# Nanobody variants against a Streptomyces STAS domain-containing protein

The target is a STAS domain-containing protein from Streptomyces.

Target sequence: MSCAPGDDRVRVTLRGELDLVSGNRLRGRLSEALAASASGLDLHLSGLSFCDCAGLSVLMELRRRALSASKTVVIQDPSPAIDRLLHLIGAQDLFSPSCSRPSQMHAAV

Starting nanobody, numbered sequentially along the chain: QLQLVESGGGLVQAGGSMRLSCAASRNIAMYLVGWHRQAPGKQRELVAKILFDEPFYADSVKGRFTISRDNTKNTVYLQMNSLKVEDTAVYYCAAVNISTEKTYWGQGTQVTVSS

Predicted starting complex, target first:
């Protein structure tokens, strides 16, 4: 059973690099998109060629903020860059479309 | 080279509380930092880990243990409440550099829970 996203989900497309500089520039816009949504954000990241730890921190902060407002952040169109980082930390389900929390942790260490 | 030093272990009665500290020799804000434990005759197991502000817990400790960090002191804490005899183990701090995937371990601190 999928989560029933409301008709008021906001689509966000990110391209290029997500790092400290671009992440800082995007924080306000991401916050505004989340506030404008009724149920959360759908992220389309296939055009994201690079993401480092600073970039991941922006997305994880966004997710925490969304959850505190009873909203979700879902990656609908992932990139290898994000998938690599989520796998490394054992949190592959962190941005899944299900209503579940991160449910599986790999023995990363 | 990152060095990790655990402290705060010792003897405690069942039902009691204890806080472990893991002090790092340099900034660990961008590290996945966690606590593992190894009881005599058992395999080392993950207890809790934290990345940024996101904690993750083993099922056996959820609701009883809390992991937190203080980046101004380069320190990660494990608050252990409602301790049980089966929590008796050597507790190790581990930090993973997400960029290099290199893992660093502390020397461990003994926690003994007596009935």
């Amino acid at each position: 059973m999928s989560c029933a996203p409301g008709d008021d989900r906001v689509r966000v497309t990110l391209r290029g690099e997500l790092d400290l500089v671009s992440g800082n520039r995007l924080r306000g816009r991401l916050s505004e998109a989340l506030a404008a949504s009724a149920s959360g954000l759908d992220l389309h990241l296939s055009g994201l060629s690079f993401c480092d730890c600073a970039g991941l921190s922006v997305l994880m902060e966004l997710r925490r903020r969304a959850l505190s407002a009873s909203k979700t952040v879902v990656i609908q169109d992932p990139s290898p860059a994000i998938d690599r980082l989520l796998h490394l930390i054992g949190a592959q389900d962190l941005f899944s479309p299900s209503c579940s929390r991160p449910s599986q942790m790999h023995a990363a260490v | 080279q990152l060095q990790l030093v655990e402290s705060g272990g010792g003897l405690v009665q069942a039902g009691g509380s204890m806080r472990l500290s893991c002090a790092a020799s340099r900034n660990i804000a961008m590290y996945l930092v966690g606590w593992h434990r190894q009881a005599p005759g058992k395999q080392r197991e993950l207890v809790a880990k934290i990345l940024f502000d996101e904690p993750f817990y083993a099922d056996s400790v959820k609701g009883r243990f809390t992991i937190s960090r203080d980046n101004t002191k380069n320190t990660v804490y494990l608050q252990m409440n409602s301790l049980k005899v089966e929590d008796t183990a050597v507790y190790y701090c581990a930090a993973v550099n997400i960029s290099t995937e290199k893992t660093y371990w502390g020397q461990g601190t003994q926690v003994t829970v007596s009935s």

All structures and changes in binding described here are predictions, not measurements.

## Contacts across the three CDRs

T103V, in the binder's CDR3, is predicted to be neutral. Threonine and valine are similar in size and shape, and both rest against target Val109, so the threonine hydroxyl appears to matter little. Binder Phe56 also picks up a contact with target Leu94, to no evident benefit. The starting design remains the incumbent, the best design so far and the basis for the next variant.

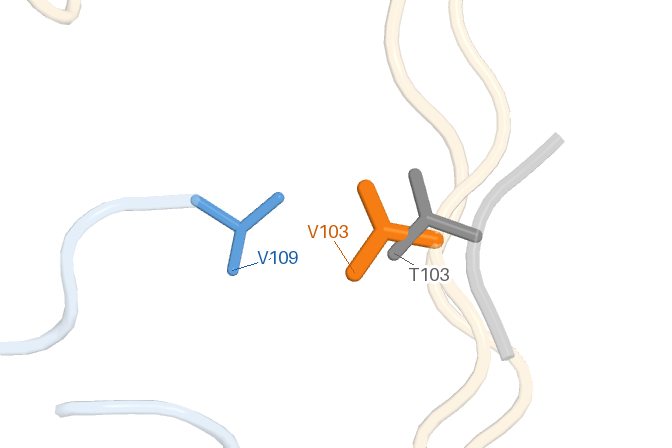
T103V beside target Val109, with the old side chain in gray, the new one in orange and target residues in blue. In every panel, a dashed line is a polar contact in that particular model; the text counts only contacts that most of the models share.

With M30V in CDR1, the modelled interaction gets weaker. Binder Met30 lies against target Cys53, whereas the valine variant cannot be placed on the target with confidence. A branched, nonpolar side chain may fit this loop position poorly, although there is no reliable structure to show how. Met30 stays.

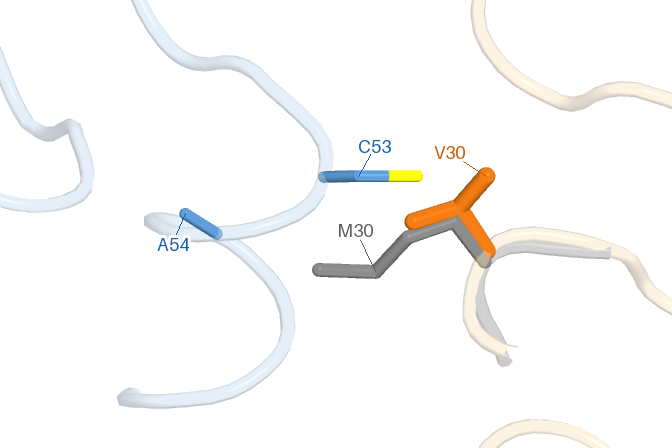
M30V with target Cys53 and Ala54.

The CDR2 edit F56M is predicted to be tolerated. Binder Phe56 touches target Ala91 and Met105; methionine keeps only the Met105 contact, and the binder shifts on the target. A flexible hydrophobic chain can apparently stand in for the ring, but it offers no advantage and the incumbent is unchanged.

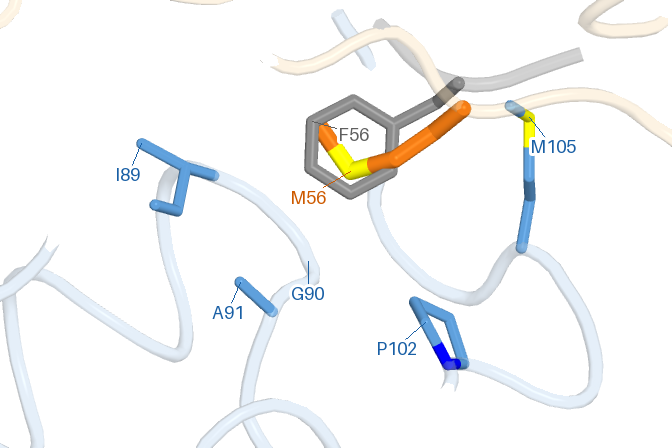
F56M among target Ile89, Gly90, Ala91, Pro102 and Met105.

E54F/E101Y, which replaces a glutamate in each of CDR2 and CDR3 with an aromatic residue, is expected to reduce affinity. In the incumbent, Glu54 leans on target Met60 and forms a salt bridge with target Arg63, while binder Glu101 contacts target Leu88. The variant has no dependable binding geometry. Either the lost charge pair or the added bulk could be responsible, and the two edits cannot be judged separately. Neither is kept.

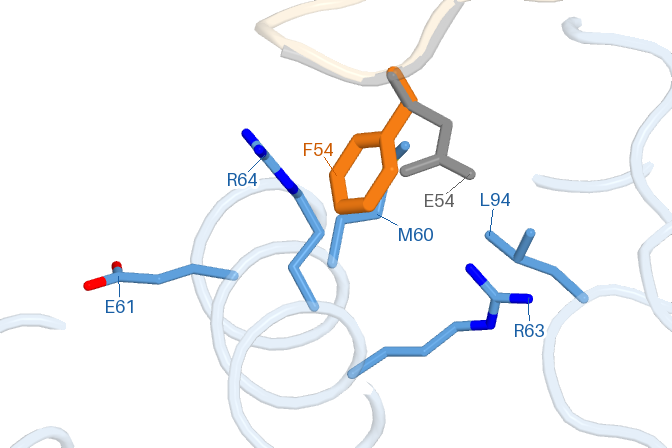
E54F, with the variant laid onto the incumbent's pose, near target Met60, Arg63 and Arg64.

L32W in CDR1 is predicted to be deleterious. Binder Leu32 makes a hydrophobic contact with target Ile89, and with tryptophan in its place the complex is no longer modelled reliably. The much larger indole ring plausibly lacks room at a site that accommodates leucine, which is retained.

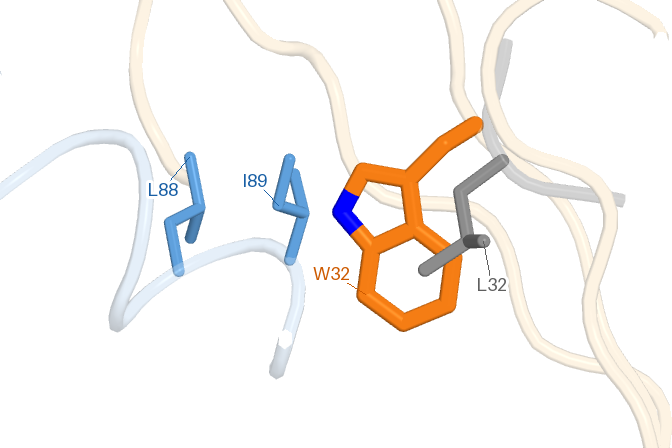
L32W next to target Leu88 and Ile89.

## CDR3 position 99

With S99N in CDR3, the modelled interaction gets much stronger. Binder Ser99 has no consistent partner on the target, but Asn99 forms a hydrogen bond to the backbone of target Cys53. The longer amide side chain probably spans a gap that the serine hydroxyl cannot, adding a directional anchor beside the hydrophobic contacts. This variant becomes the incumbent.

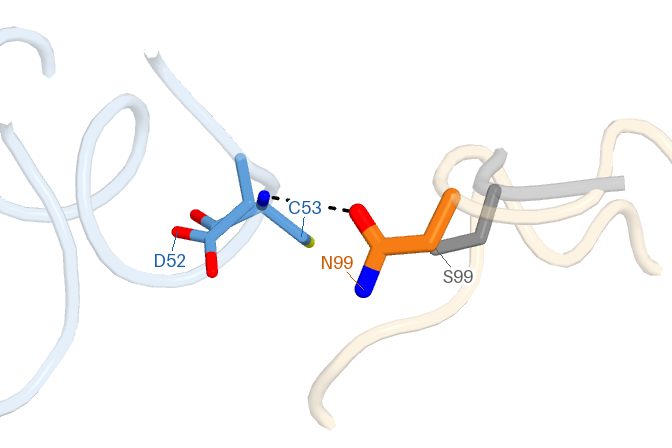
S99N with target Asp52 and Cys53.

At the same position, N99I is predicted to be severely damaging. Isoleucine's side chain cannot make the hydrogen bond to target Cys53, and the variant's placement becomes uncertain. Taken with the serine result, this suggests that the position needs both reach and polarity, and that size alone is insufficient. Asn99 is carried forward.

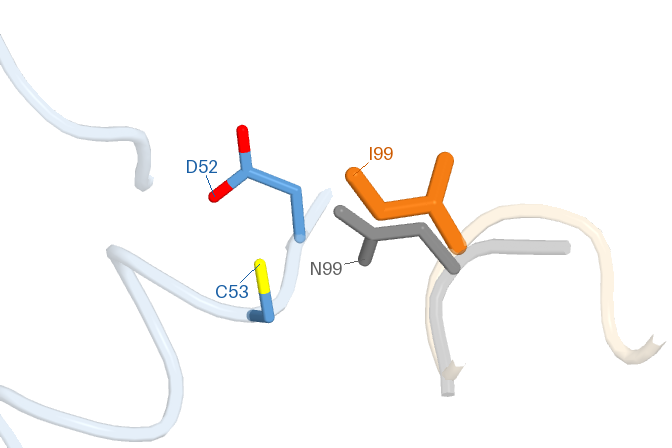
N99I with target Asp52 and Cys53.

## The surface around target Leu88 and Ile89

K49H in CDR2 is expected to reduce affinity. Binder Lys49 hydrogen-bonds to the backbone of target Ile89 and lies along target Met105. Histidine preserves the bond but loses Met105, and the binder moves: its Leu51 leaves target Met60, and its Ile98 trades target Ile89 for Leu85. Lysine's long, flexible chain may let the bond form without disturbing these neighbours. The edit is dropped.

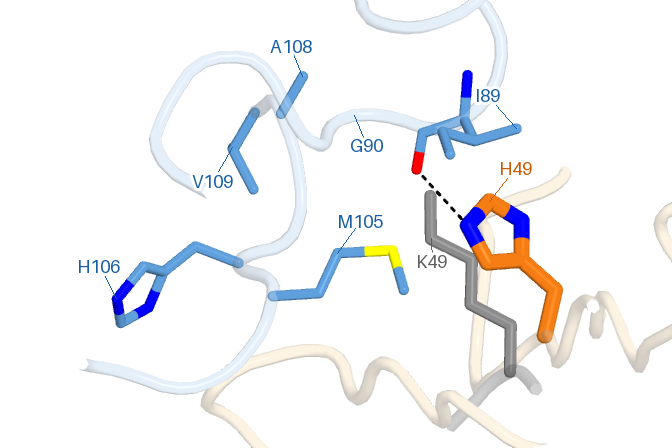
K49H near target Ile89, Gly90, Met105 and Val109.

The modelled interaction gets weaker with V96Y in CDR3. Binder Val96 only grazes target Val109, and tyrosine makes an equally marginal contact with target Leu88. Meanwhile, binder Ile98 loses its contacts with target Cys53 and Leu88. The ring seems to displace a useful neighbour while contributing little itself, so the incumbent stands.

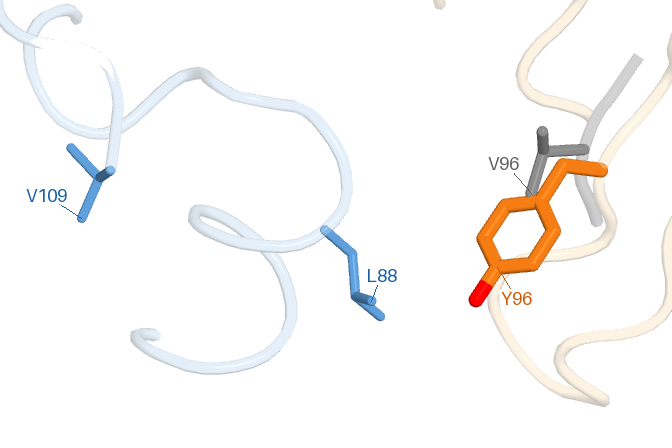
V96Y with target Leu88 and Val109.

M30D in CDR1 is predicted to be neutral. In the incumbent, Met30 touches target Cys53 and Ala54. Aspartate reaches only Cys53, and binder Ile98 loses target Ile89. A long hydrophobic side chain therefore seems dispensable at position 30. The contacts do not explain why aspartate is tolerated when valine is not, though valine was tried without Asn99. The edit is not adopted.

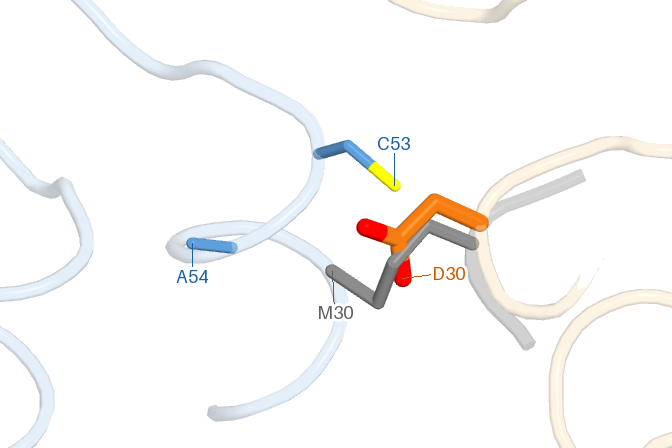
M30D beside target Cys53 and Ala54.

In CDR2, L51Y is predicted to be damaging. Binder Leu51 sits against target Met60 and Ile89, and tyrosine keeps both while adding target Leu56. However, the adjacent binder Phe52 gives up target Cys53, Leu56 and Ser57 and meets Glu61 instead. New contacts from binder Phe56 to target Gly90 and from binder Ile98 to target Leu85 apparently do not compensate. The likely cost of the larger residue is that it unseats Phe52, and Leu51 stays.

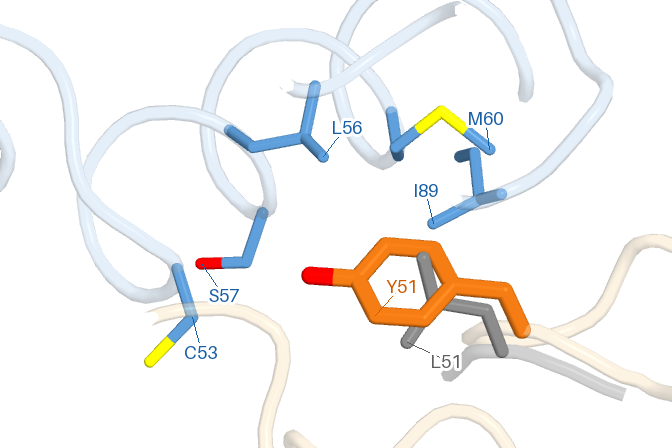
L51Y among target Cys53, Leu56, Ser57, Met60 and Ile89.

I98V in CDR3 is expected to leave affinity about the same. Binder Ile98 spans target Cys53, Leu88 and Ile89; valine, one carbon smaller, holds the first two. As with M30D, losing the contact between this position and target Ile89 appears to cost little. The incumbent keeps isoleucine.

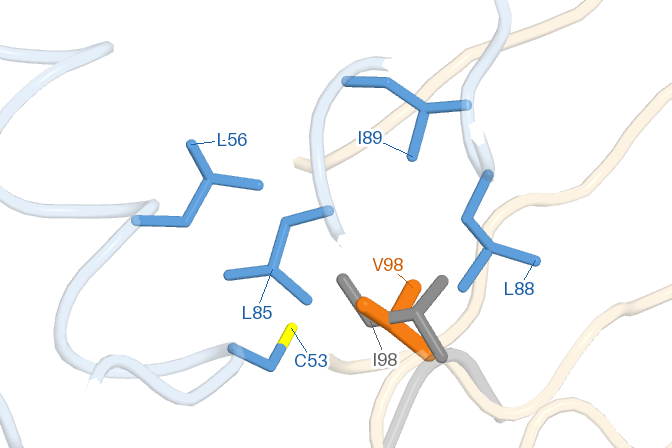
I98V with target Cys53, Leu56, Leu85, Leu88 and Ile89.

With M30D/E101L, in CDR1 and CDR3, the modelled interaction gets much weaker. The incumbent's Met30 contacts target Cys53 and Ala54, and its Glu101 both touches target Leu88 and forms a salt bridge with target Arg84. No trustworthy arrangement emerges for the variant. Because M30D alone is neutral in this background, the loss points to E101L, by itself or in combination, probably because leucine cannot pair with the arginine. Both edits are discarded.

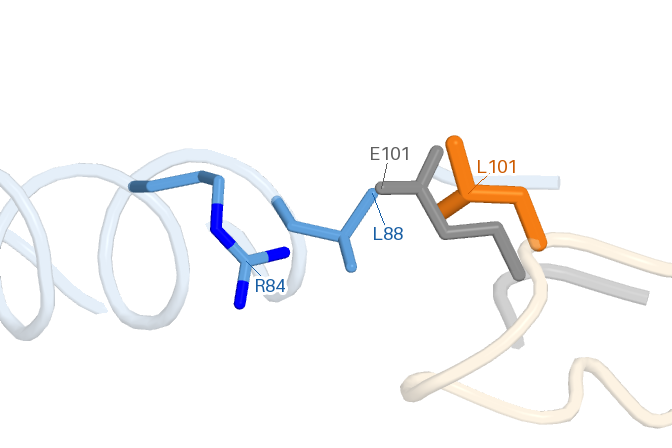
E101L beside target Arg84 and Leu88.

F56L/V96E, in CDR2 and CDR3, is predicted to be strongly deleterious. Before the edits, binder Phe56 contacts target Ala91, Ser103 and Met105, and binder Val96 just brushes target Val109. Afterwards the binder cannot be positioned reliably. Burying a carboxylate near nonpolar residues would be costly, and leucine may cover less surface than the ring, but neither edit is tested alone. The incumbent is unchanged.

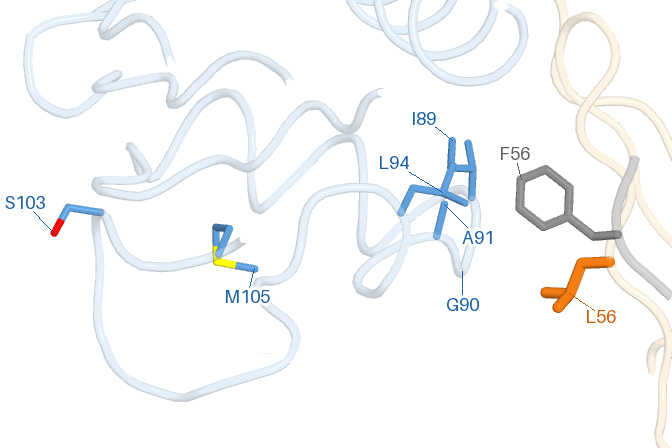
F56L near target Ala91, Leu94, Ser103 and Met105.

## The edge at target Arg63 and Arg64

D53E in CDR2 is expected to enhance affinity. Binder Asp53 touches target Arg64 without forming a salt bridge. Glu53 keeps that contact and adds both a salt bridge and a backbone hydrogen bond to the same arginine. Since the charge is unchanged, the gain most likely comes from the reach of one extra methylene group. D53E joins S99N in the incumbent.

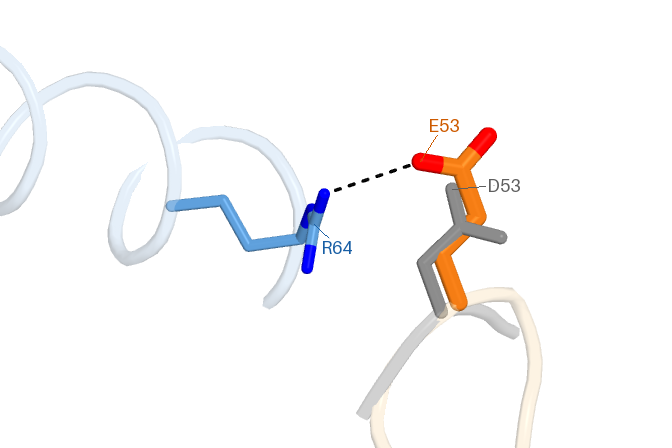
D53E with target Arg64.

E54Q/V96L, in CDR2 and CDR3, is predicted to be advantageous. Binder Glu54 forms salt bridges with target Arg63 and Arg64; Gln54 exchanges these for a hydrogen bond to Arg63 and stays against target Met60. Binder Val96 has no persistent contact in this incumbent, whereas Leu96 reaches target Leu88 and Val109. Leucine may fill a space that valine leaves open and tyrosine overcrowds, while glutamine preserves a polar link, but the credit cannot be assigned to either edit. Both are carried forward.

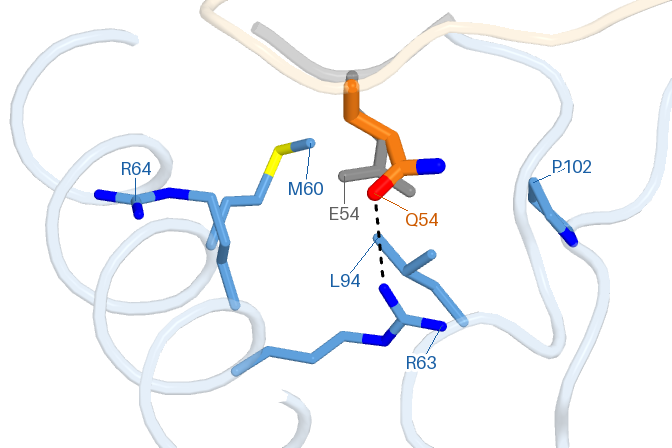
E54Q near target Met60, Arg63 and Arg64.

## The interface as a whole

The best design of the series is D53E/E54Q/V96L/S99N. Its interface is predicted with confidence, and its modelled interaction is much stronger than that of the starting nanobody.

Final sequence: QLQLVESGGGLVQAGGSMRLSCAASRNIAMYLVGWHRQAPGKQRELVAKILFEQPFYADSVKGRFTISRDNTKNTVYLQMNSLKVEDTAVYYCAALNINTEKTYWGQGTQVTVSS

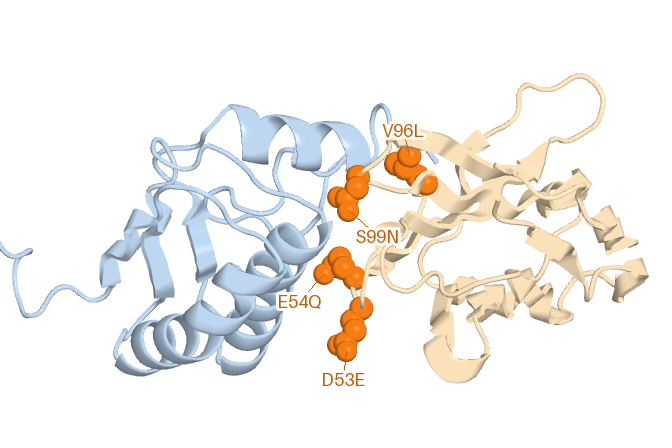
The final complex, with the target in pale blue, the binder in pale orange and the side chains that differ from the start as orange spheres.

The predictions favor a hydrophobic centre of closely fitted side chains. Binder Phe52 covers the target helix bearing Cys53, Leu56, Ser57 and Met60. Around it, medium-sized aliphatic residues at binder positions 32, 51, 96 and 98 collectively meet target Met60, Leu88, Ile89 and Val109. Large aromatic replacements at positions 32, 51 and 96 are disfavored, and at the latter two they cost a neighbouring residue its contacts.

Around this centre, the predictions favor polar side chains long enough to reach their partners. Binder Asn99 and Lys49 bond to the target backbone at Cys53 and Ile89, respectively, and binder Glu53 and Glu101 pair with target Arg64 and Arg84. Binder position 54 can engage target Arg63 through a neutral amide, at least alongside Glu53 and Leu96.

There is some latitude elsewhere in the binder, where Asp30, Met56, Val98 and Val103 are each predicted to be tolerated without gain. The predictions argue against Val30, His49 and Ile99. On the less direct evidence of paired edits, they also argue against hydrophobic replacements at positions 54 and 101 and a negative charge at position 96.